# Substitutions in a helical minibinder against lumazine synthase

The starting design is a 91-residue helical minibinder that lays its second and third helices against 6,7-dimethyl-8-ribityllumazine synthase from Actinomycetota. All structures and binding outcomes here come from computational prediction, not from experiment.

Target sequence: MKKPKYESLRVGIVCSRFNEFVVNALLDGAKRGLTKHGVREKNVEVFWVPGAFEIPVMARLMAVSQKYDAIVALGAVIRGETAHFEYVAGPCAEGIMQVQLETLIPIGFGVLTVENVEQAAARSRPDDTNKGFEAAEVALEMVATMRRWK

Starting design: SEEAIAAALKKLEKEAESEEERSAVRFIFGYYEYFVEHGRRIDKDKFIETLRQQIKYIKDEERKEYAIDALQEAYKASGYDSDFAEELRRQ

Structure prediction before any mutation:
């Protein structure tokens, strides 16, 4: 099967600022993944929110806006820095899943939930193992899958 | 020290020959800032190893040495051991 053309695809990216140096690396990876598949830079829009807790509401705003064919969510939640971990990581993932189901806009999940900063670094390298890169590829694959279903 | 780090990042980012190198440069100096903010709670050996892995994306030997020297300067200014640059070069 021929792959869909992604040149006109509109992609929104939502990033949380907590552990920003990691999230910047994930964002670089996501952009590389989108570019690899032909998504034009002018069709990618990036939004920043304070933390992973805010990602689901921003993703929902983006999804219902009808401006985007796909969304990529990026963040880094590191266990052991606060009791915050349990109240952020799970609800973020569940909220993003809910948005996908309600809107049928695919959301690539690149929110790291790790034990320490070394694990975050390993998952945000500037290569194709980057979890932001992978999240972007998943989002594009889901666009293609859902278009075939229609 | 903060000015020196910012100047090094700006120069290396501008001179980077690939998006991968540019991303690694941003990570290197951002991770150094993270290390400073969190003090001694981070394992020094793991910090150095992580930086070492990212430095591999700087292919030009001159730019690599510049990055290492800038990190060494900042490391000493923060009151740490003077052998940091040697550790970063090991591989």
């Amino acid at each position: 099967m021929k792959k869909p053309k992604y040149e006109s695809l509109r992609v929104g990216i939502v990033c949380s600022r907590f552990n920003e140096f990691v999230v910047n690396a994930l964002l670089d990876g996501a952009k590389r993944g989108l570019t690899k598949h032909g998504v034009r830079e002018k069709n990618v829009e990036v939004f920043w929110v304070p933390g992973a807790f805010e990602i689901p509401v921003m993703a929902r705003l983006m999804a219902v806006s009808q401006k985007y064919d796909a969304i990529v969510a990026l963040g880094a939640v590191i266990r052991g820095e606060t009791a915050h971990f349990e109240y952020v990581a799970g609800p973020c993932a569940e909220g993003i899943m809910q948005v996908q189901l309600e809107t049928l806009i695919p959301i690539g999940f690149g929110v790291l939930t790790v034990e320490n900063v070394e694990q975050a670094a390993a998952r945000s390298r500037p290569d194709d193992t980057n979890k932001g890169f992978e999240a972007a590829e998943v989002a594009l694959e889901m666009v293609a899958t859902m278009r075939r279903w229609k | 020290s903060e000015e020196a780090i910012a100047a090094a990042l700006k120069k290396l980012e501008k001179e980077a020959e690939s998006e991968e190198e540019r991303s690694a440069v941003r990570f290197i100096f951002g991770y150094y800032e993270y290390f400073v903010e969190h003090g001694r709670r981070i394992d020094k050996d793991k910090f150095i190893e992580t930086l070492r892995q990212q430095i591999k994306y700087i292919k030009d030997e001159e730019r690599k040495e510049y990055a290492i020297d800038a990190l060494q300067e900042a490391y000493k200014a923060s009151g740490y051991d003077s052998d940091f640059a040697e550790e970063l070069r090991r591989q």

On binder helix 2, Phe27, Tyr31 and Tyr34 cover a hydrophobic patch formed by the target's Phe21, Val117 and Ala121, and Tyr34 hydrogen-bonds to target Glu81. Binder Ser23 and Arg26 meet target Asp28 through a hydrogen bond and a salt bridge, while Glu20 rests against target Arg32 and Pro126. On helix 3, Lys46 contacts target Glu118, and Tyr57 lies on target Pro126 and hydrogen-bonds to target Asp127.

Residues belong to the binder unless marked as the target's. Each trial modifies the current lead, initially the starting design, and is compared with it.

## 1. Positions 27, 30 and 46

With tryptophan in place of Phe27, lysine in place of Gly30 and histidine in place of Lys46, predicted binding is greatly reduced. The variant has no reliable placement on the target. Phe27 and Gly30 both face target Phe21, so larger side chains may crowd that surface, although the substitutions cannot be judged separately.

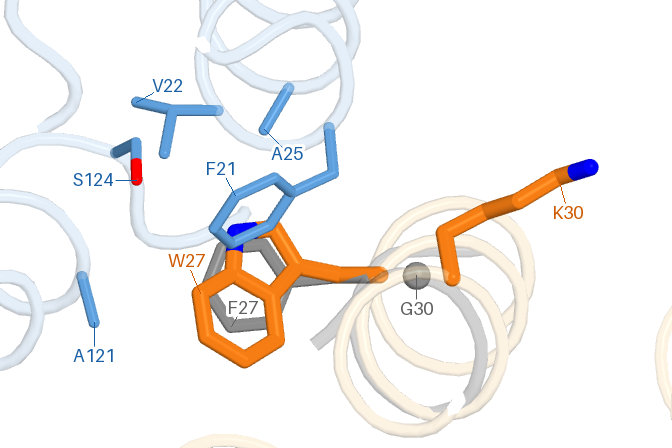
Tryptophan in place of Phe27 and lysine in place of Gly30 near target Phe21 and Ala121, with old side chains gray, new ones orange and target residues blue. Dashes in these pictures mark polar contacts in a single prediction; only those that persist from model to model count as bonds in the text.

## 2. Positions 23, 24 and 26

This trial puts lysine in place of Ser23, methionine in place of Ala24 and serine in place of Arg26. The predicted effect is strongly negative, and no dependable complex emerges. Both polar partners of target Asp28 are replaced, and a longer side chain arrives beside target Pro126. Either could contribute.

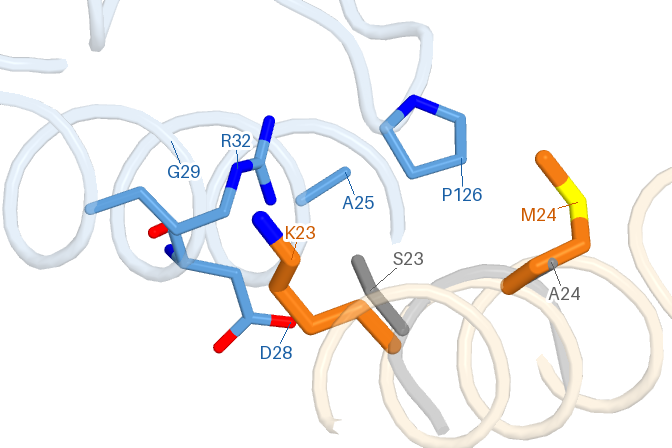
Lysine in place of Ser23 and methionine in place of Ala24 near target Asp28 and Pro126, with the variant superimposed on the earlier pose.

## 3. Positions 27, 31 and 57

A variant with glycine in place of Phe27, valine in place of Tyr31 and phenylalanine in place of Tyr57 is expected to be a much weaker binder. Its position on the target is uncertain. Removing the rings at 27 and 31 probably uncovers target Phe21, and phenylalanine lacks the hydroxyl that can bond to target Asp127.

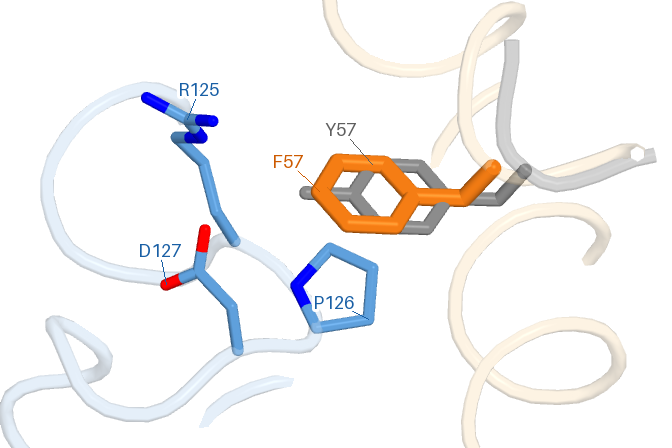
Phenylalanine in place of Tyr57 beside target Arg125, Pro126 and Asp127.

## 4. Positions 20, 27 and 46

Predicted binding is sharply reduced by glutamine in place of Glu20, alanine in place of Phe27 and histidine in place of Lys46. Gln20 keeps the old contacts and adds a hydrogen bond to the backbone of target Pro126, and His46 still meets target Glu118. Ala27, however, makes no lasting contact. Although Tyr31 now reaches target Ala121, the missing ring is the likeliest cause.

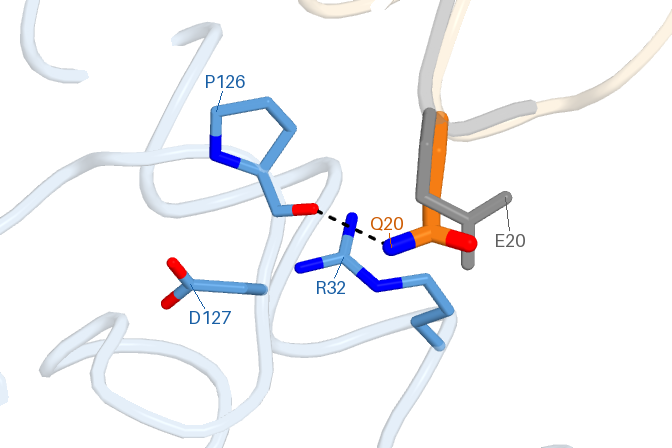
Glutamine in place of Glu20 near target Arg32, Pro126 and Asp127.

## 5. Positions 31 and 46

With leucine in place of Tyr31 and serine in place of Lys46, predicted binding is improved. Leu31 stays on target Phe21 but leaves target Val117, and Ser46 only grazes target Glu118. Phe27 gains contact with target Ala25 and Phe47 with target Val117, while Ser23 sits less closely against target Asp28. The smaller side chains may let the helices settle better, though neither is tested alone. Both are carried forward in the new lead.

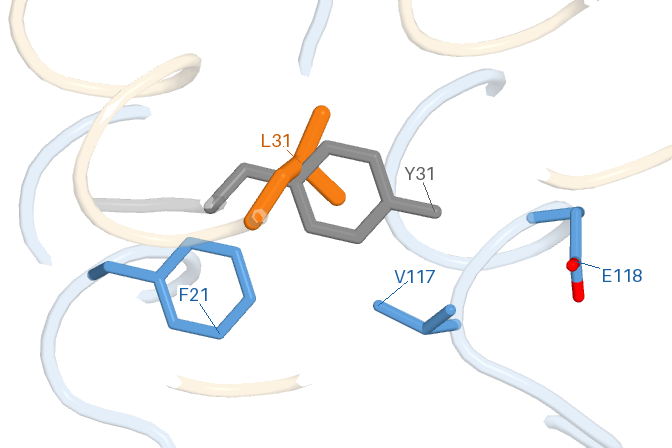
Leucine in place of Tyr31 near target Phe21, Val117 and Glu118.

## 6. Position 57

Tryptophan in place of Tyr57 leaves predicted binding essentially unchanged. In the current lead, the tyrosine lies on target Pro126 without its earlier hydrogen bond. The larger indole extends to target Asp127, but this extra coverage brings no evident benefit, and tyrosine stays.

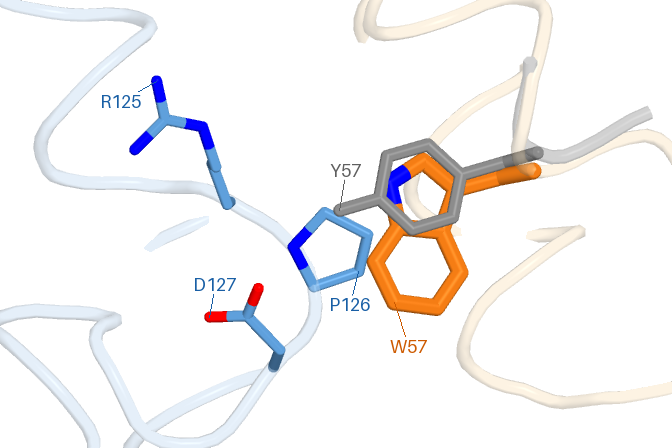
Tryptophan in place of Tyr57 beside target Arg125, Pro126 and Asp127.

## 7. Positions 43 and 46

For asparagine in place of Asp43 together with phenylalanine in place of Ser46, the predicted effect is large and negative. Position 43 remains out of contact, whereas Phe46 presses on target Glu118 and Ala121, and the binder shifts. Arg40 gains a salt bridge to target Glu118, but Arg26 loses its bridge to target Asp28, Glu20 leaves target Pro126, and Phe27 leaves target Val22. The new ring may be levering the binder out of position.

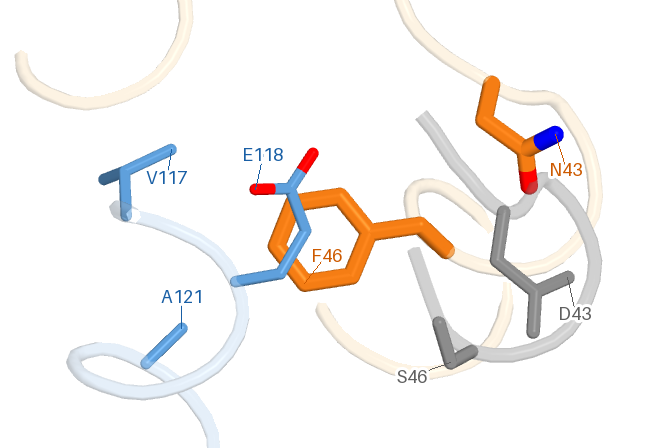
Phenylalanine in place of Ser46 and asparagine in place of Asp43, shown with target Val117, Glu118 and Ala121 and the old binder superimposed on the new pose.

## 8. Positions 23, 41 and 43

Threonine in place of Ser23, asparagine in place of Arg41 and glutamate in place of Asp43 give a design expected to be a weaker binder. Loop positions 41 and 43 make no persistent target contact before or after. Thr23 rests on target Ala25 instead of hydrogen-bonding to target Asp28, which suggests that a branched side chain presents its hydroxyl less well here.

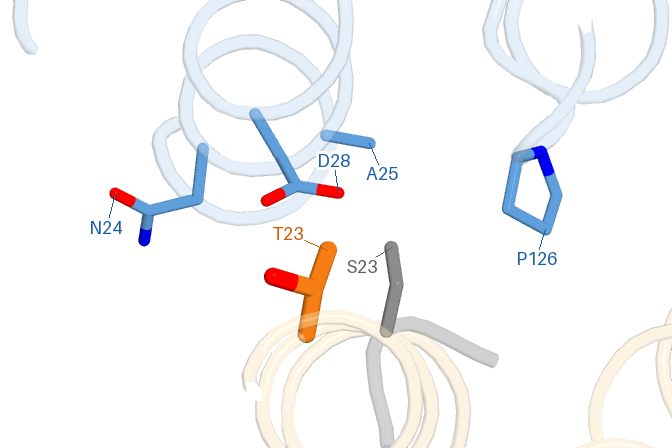
Threonine in place of Ser23 near target Ala25 and Asp28.

## 9. Positions 9, 49 and 75

Here the design receives lysine in place of Leu9, lysine in place of Glu49 and phenylalanine in place of Tyr75. Predicted binding is reduced. Lys49 forms a new salt bridge with target Glu118, and Arg41 hydrogen-bonds to the backbone of target Gly80, so the contacts do not explain the decline. Positions 9 and 75 are off the interface and might act through the binder's fold.

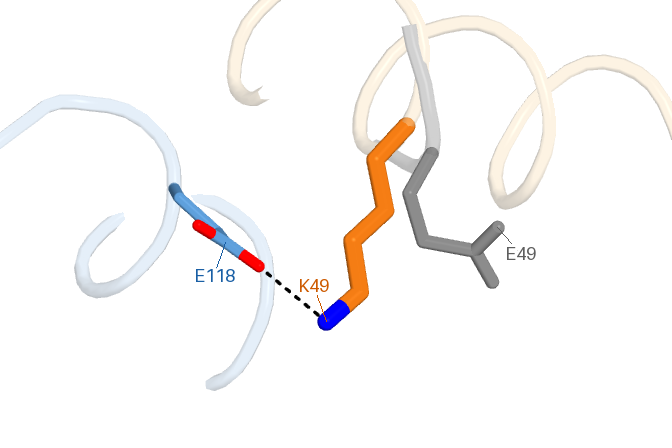
Lysine in place of Glu49 beside target Glu118.

## 10. Positions 30, 42 and 57

The predicted effect of serine in place of Gly30, leucine in place of Ile42 and glycine in place of Tyr57 is strongly negative. The binding arrangement becomes uncertain. Glycine removes the ring that covered target Pro126 and may loosen helix 3, while even serine could be cramped opposite target Phe21. Ile42 had no stable target contact.

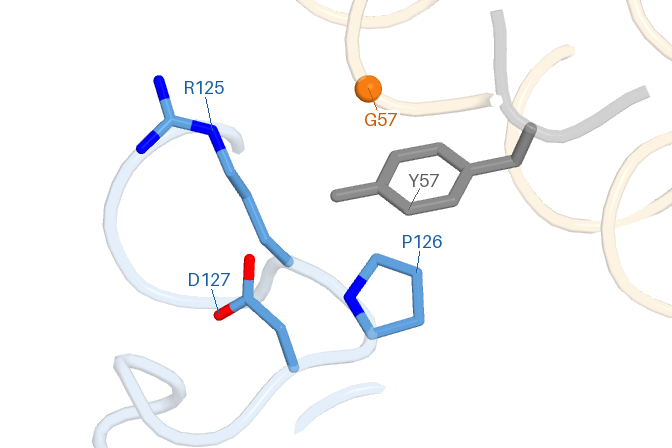
Glycine in place of Tyr57 near target Pro126 and Asp127, with the variant superimposed on the earlier pose.

## 11. Position 50

With isoleucine in place of Thr50, predicted binding is about the same. The threonine only brushed target Glu118 and Ala121, whereas isoleucine sits against both and reaches target Val117. Ile42 replaces Phe47 as a neighbor of that valine, and Ser23 draws closer to target Asp28. Added hydrophobic contact is evidently not enough here, and the current lead stands.

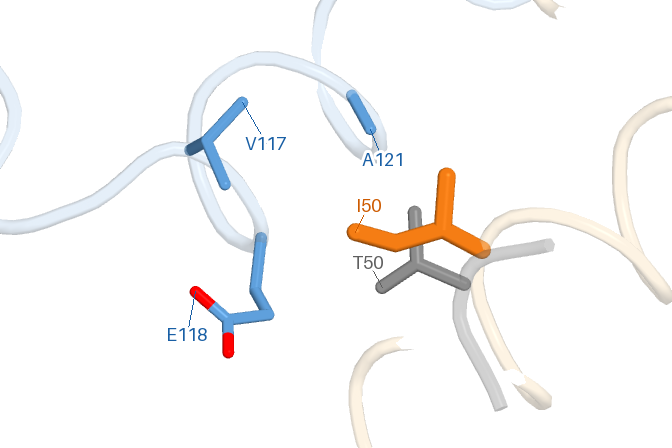
Isoleucine in place of Thr50 near target Val117, Glu118 and Ala121.

## 12. Positions 57, 82 and 90

A design with tryptophan in place of Tyr57, phenylalanine in place of Ser82 and lysine in place of Arg90 is expected to be a stronger binder. Trp57 again spans target Pro126 and Asp127. Leu31 and Phe35 take over from Phe47 on target Val117, and Ser23 fits more closely against target Asp28 as the Arg26 salt bridge disappears.

Tryptophan alone was neutral, and positions 82 and 90 make no consistent target contact, so the gain may be indirect or depend on the combination. All three substitutions enter the current lead.

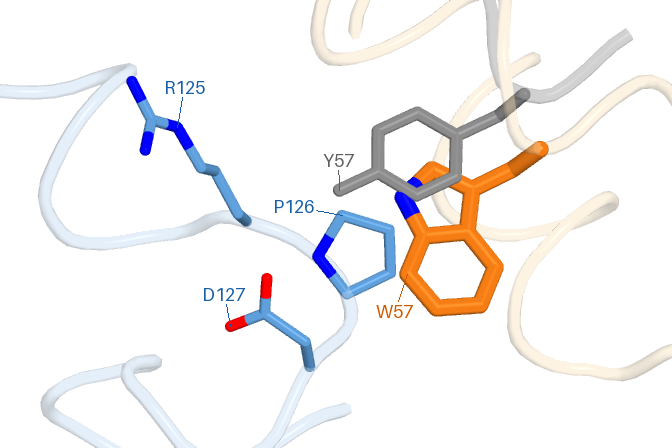
Tryptophan in place of Tyr57 near target Arg125, Pro126 and Asp127.

## 13. Position 54

Phenylalanine in place of Gln54 has a positive predicted effect. The glutamine only skimmed target Ala121, Ser124, Arg125 and Pro126, whereas the ring nestles against them all, probably filling a hollow that a flexible polar side chain left open. Phe27 also reaches target Ser124, Tyr34 meets target Ile78, and Arg40 hydrogen-bonds to the backbone of target Gly80, while Ser46 loses contact with target Glu118. The substitution acts alone here and is carried forward.

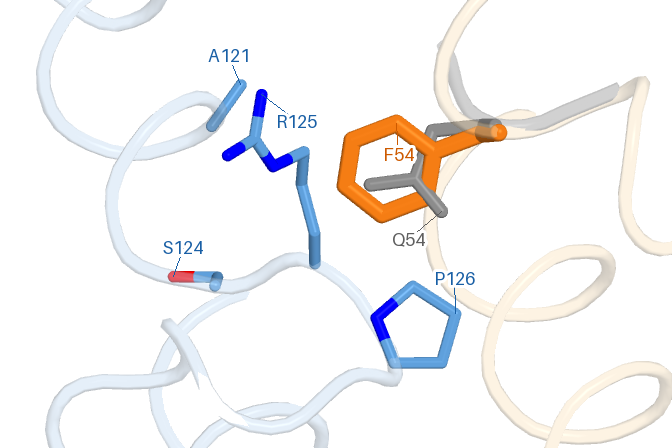
Phenylalanine in place of Gln54 beside target Ala121, Ser124, Arg125 and Pro126.

## 14. Positions 27, 31 and 35

With asparagine in place of Phe27, isoleucine in place of Leu31 and isoleucine in place of Phe35, predicted binding is greatly reduced. No convincing complex is obtained. The original side chains together covered the patch around target Phe21 and Val117. Polar asparagine is a poor chemical match for that surface, and the isoleucines, branched near the backbone, may fit it less well.

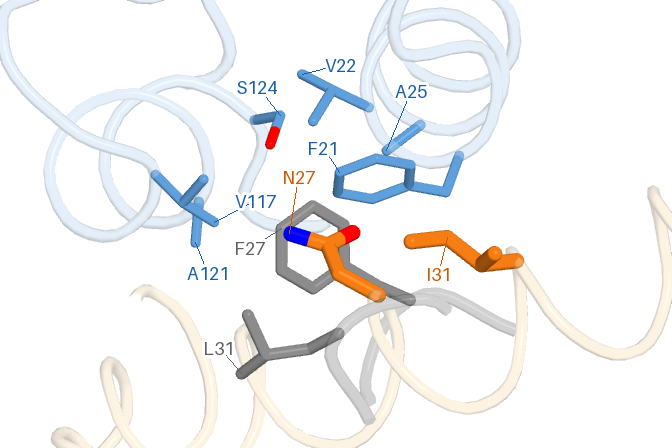
Asparagine in place of Phe27 and isoleucine in place of Leu31 near target Phe21, Val22, Val117 and Ala121.

## 15. Positions 23, 26 and 34

Glutamine in place of Ser23, histidine in place of Arg26 and tryptophan in place of Tyr34 yield what is expected to be a far weaker binder. Gln23 touches target Asp28 without hydrogen-bonding, and position 26 stays out of contact. Trp34 keeps target Phe21 and Val117 and bonds to target Asn19, but gives up target Ile78 and Glu81. Glu20, Phe27 and Phe35 also lose contacts. The small serine and the tyrosine hydroxyl appear better placed to meet the target's carboxylates.

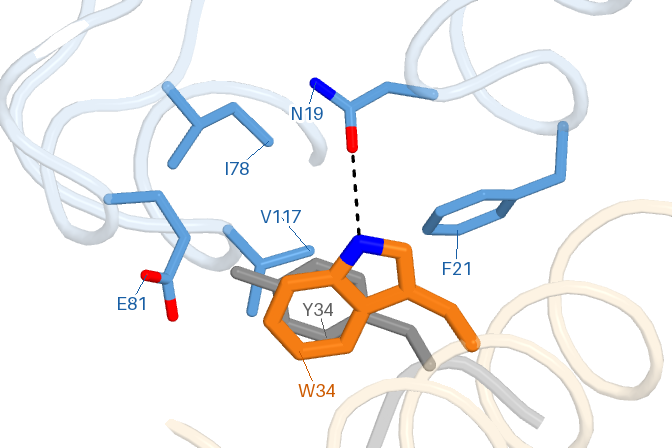
Tryptophan in place of Tyr34 near target Asn19, Phe21, Ile78, Glu81 and Val117.

## 16. Positions 30 and 38

For tryptophan in place of Gly30 and arginine in place of His38, the predicted effect is strongly negative. The variant cannot be placed with confidence. His38 had rested on target Glu81, a plausible partner for arginine, so suspicion falls more on the bulky indole, which probably collides with target Phe21.

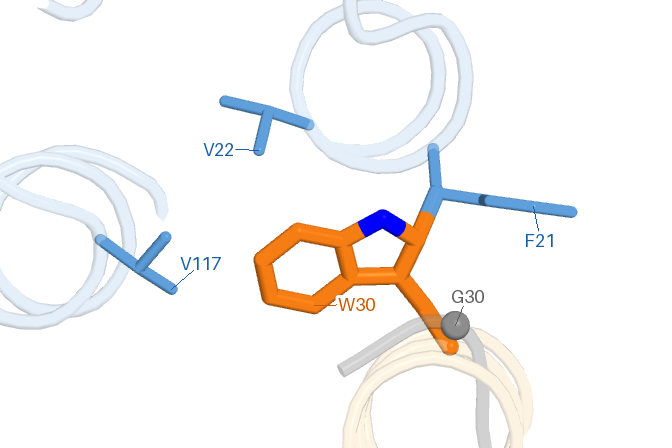
Tryptophan in place of Gly30 near target Phe21, Val22 and Val117.

## The best design and what the target favors

The best design comes from trial 13 and carries Leu31, Ser46, Phe54, Trp57, Phe82 and Lys90. Its interface is modelled with confidence, and it is expected to be a much stronger binder than the starting design.

Final design: SEEAIAAALKKLEKEAESEEERSAVRFIFGLYEYFVEHGRRIDKDSFIETLRQFIKWIKDEERKEYAIDALQEAYKASGYDFDFAEELRKQ

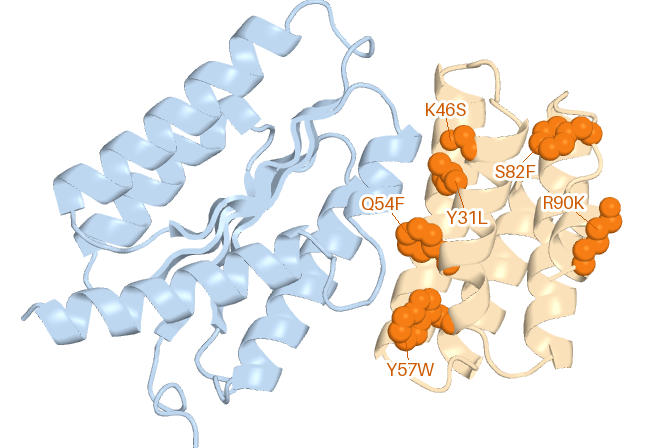
The whole final complex, with the target pale blue, the binder pale orange and side chains that differ from the start as orange spheres.

The predictions favor hydrophobic cover over target Phe21, Val117 and Ala121, supplied by Phe27, Leu31, Tyr34 and Phe35, with glycine at 30 leaving room for close approach. Every variant that replaced Phe27 or Gly30 had much lower predicted binding, though always alongside other substitutions. The target loop from Ser124 to Asp127 suits aromatic rings: phenylalanine at 54, the only isolated predicted gain, and tyrosine or tryptophan at 57.

At the edges, the predictions favor hydroxyl groups, with Ser23 meeting target Asp28 and Tyr34 meeting target Glu81, and a small residue at 46. They argue against bulk at 30 or 46, small or polar residues at 27, and glycine at 57. Salt bridges appear less important than fit, since new ones to target Glu118 accompanied lower predicted binding and the best design does without the original one to target Asp28.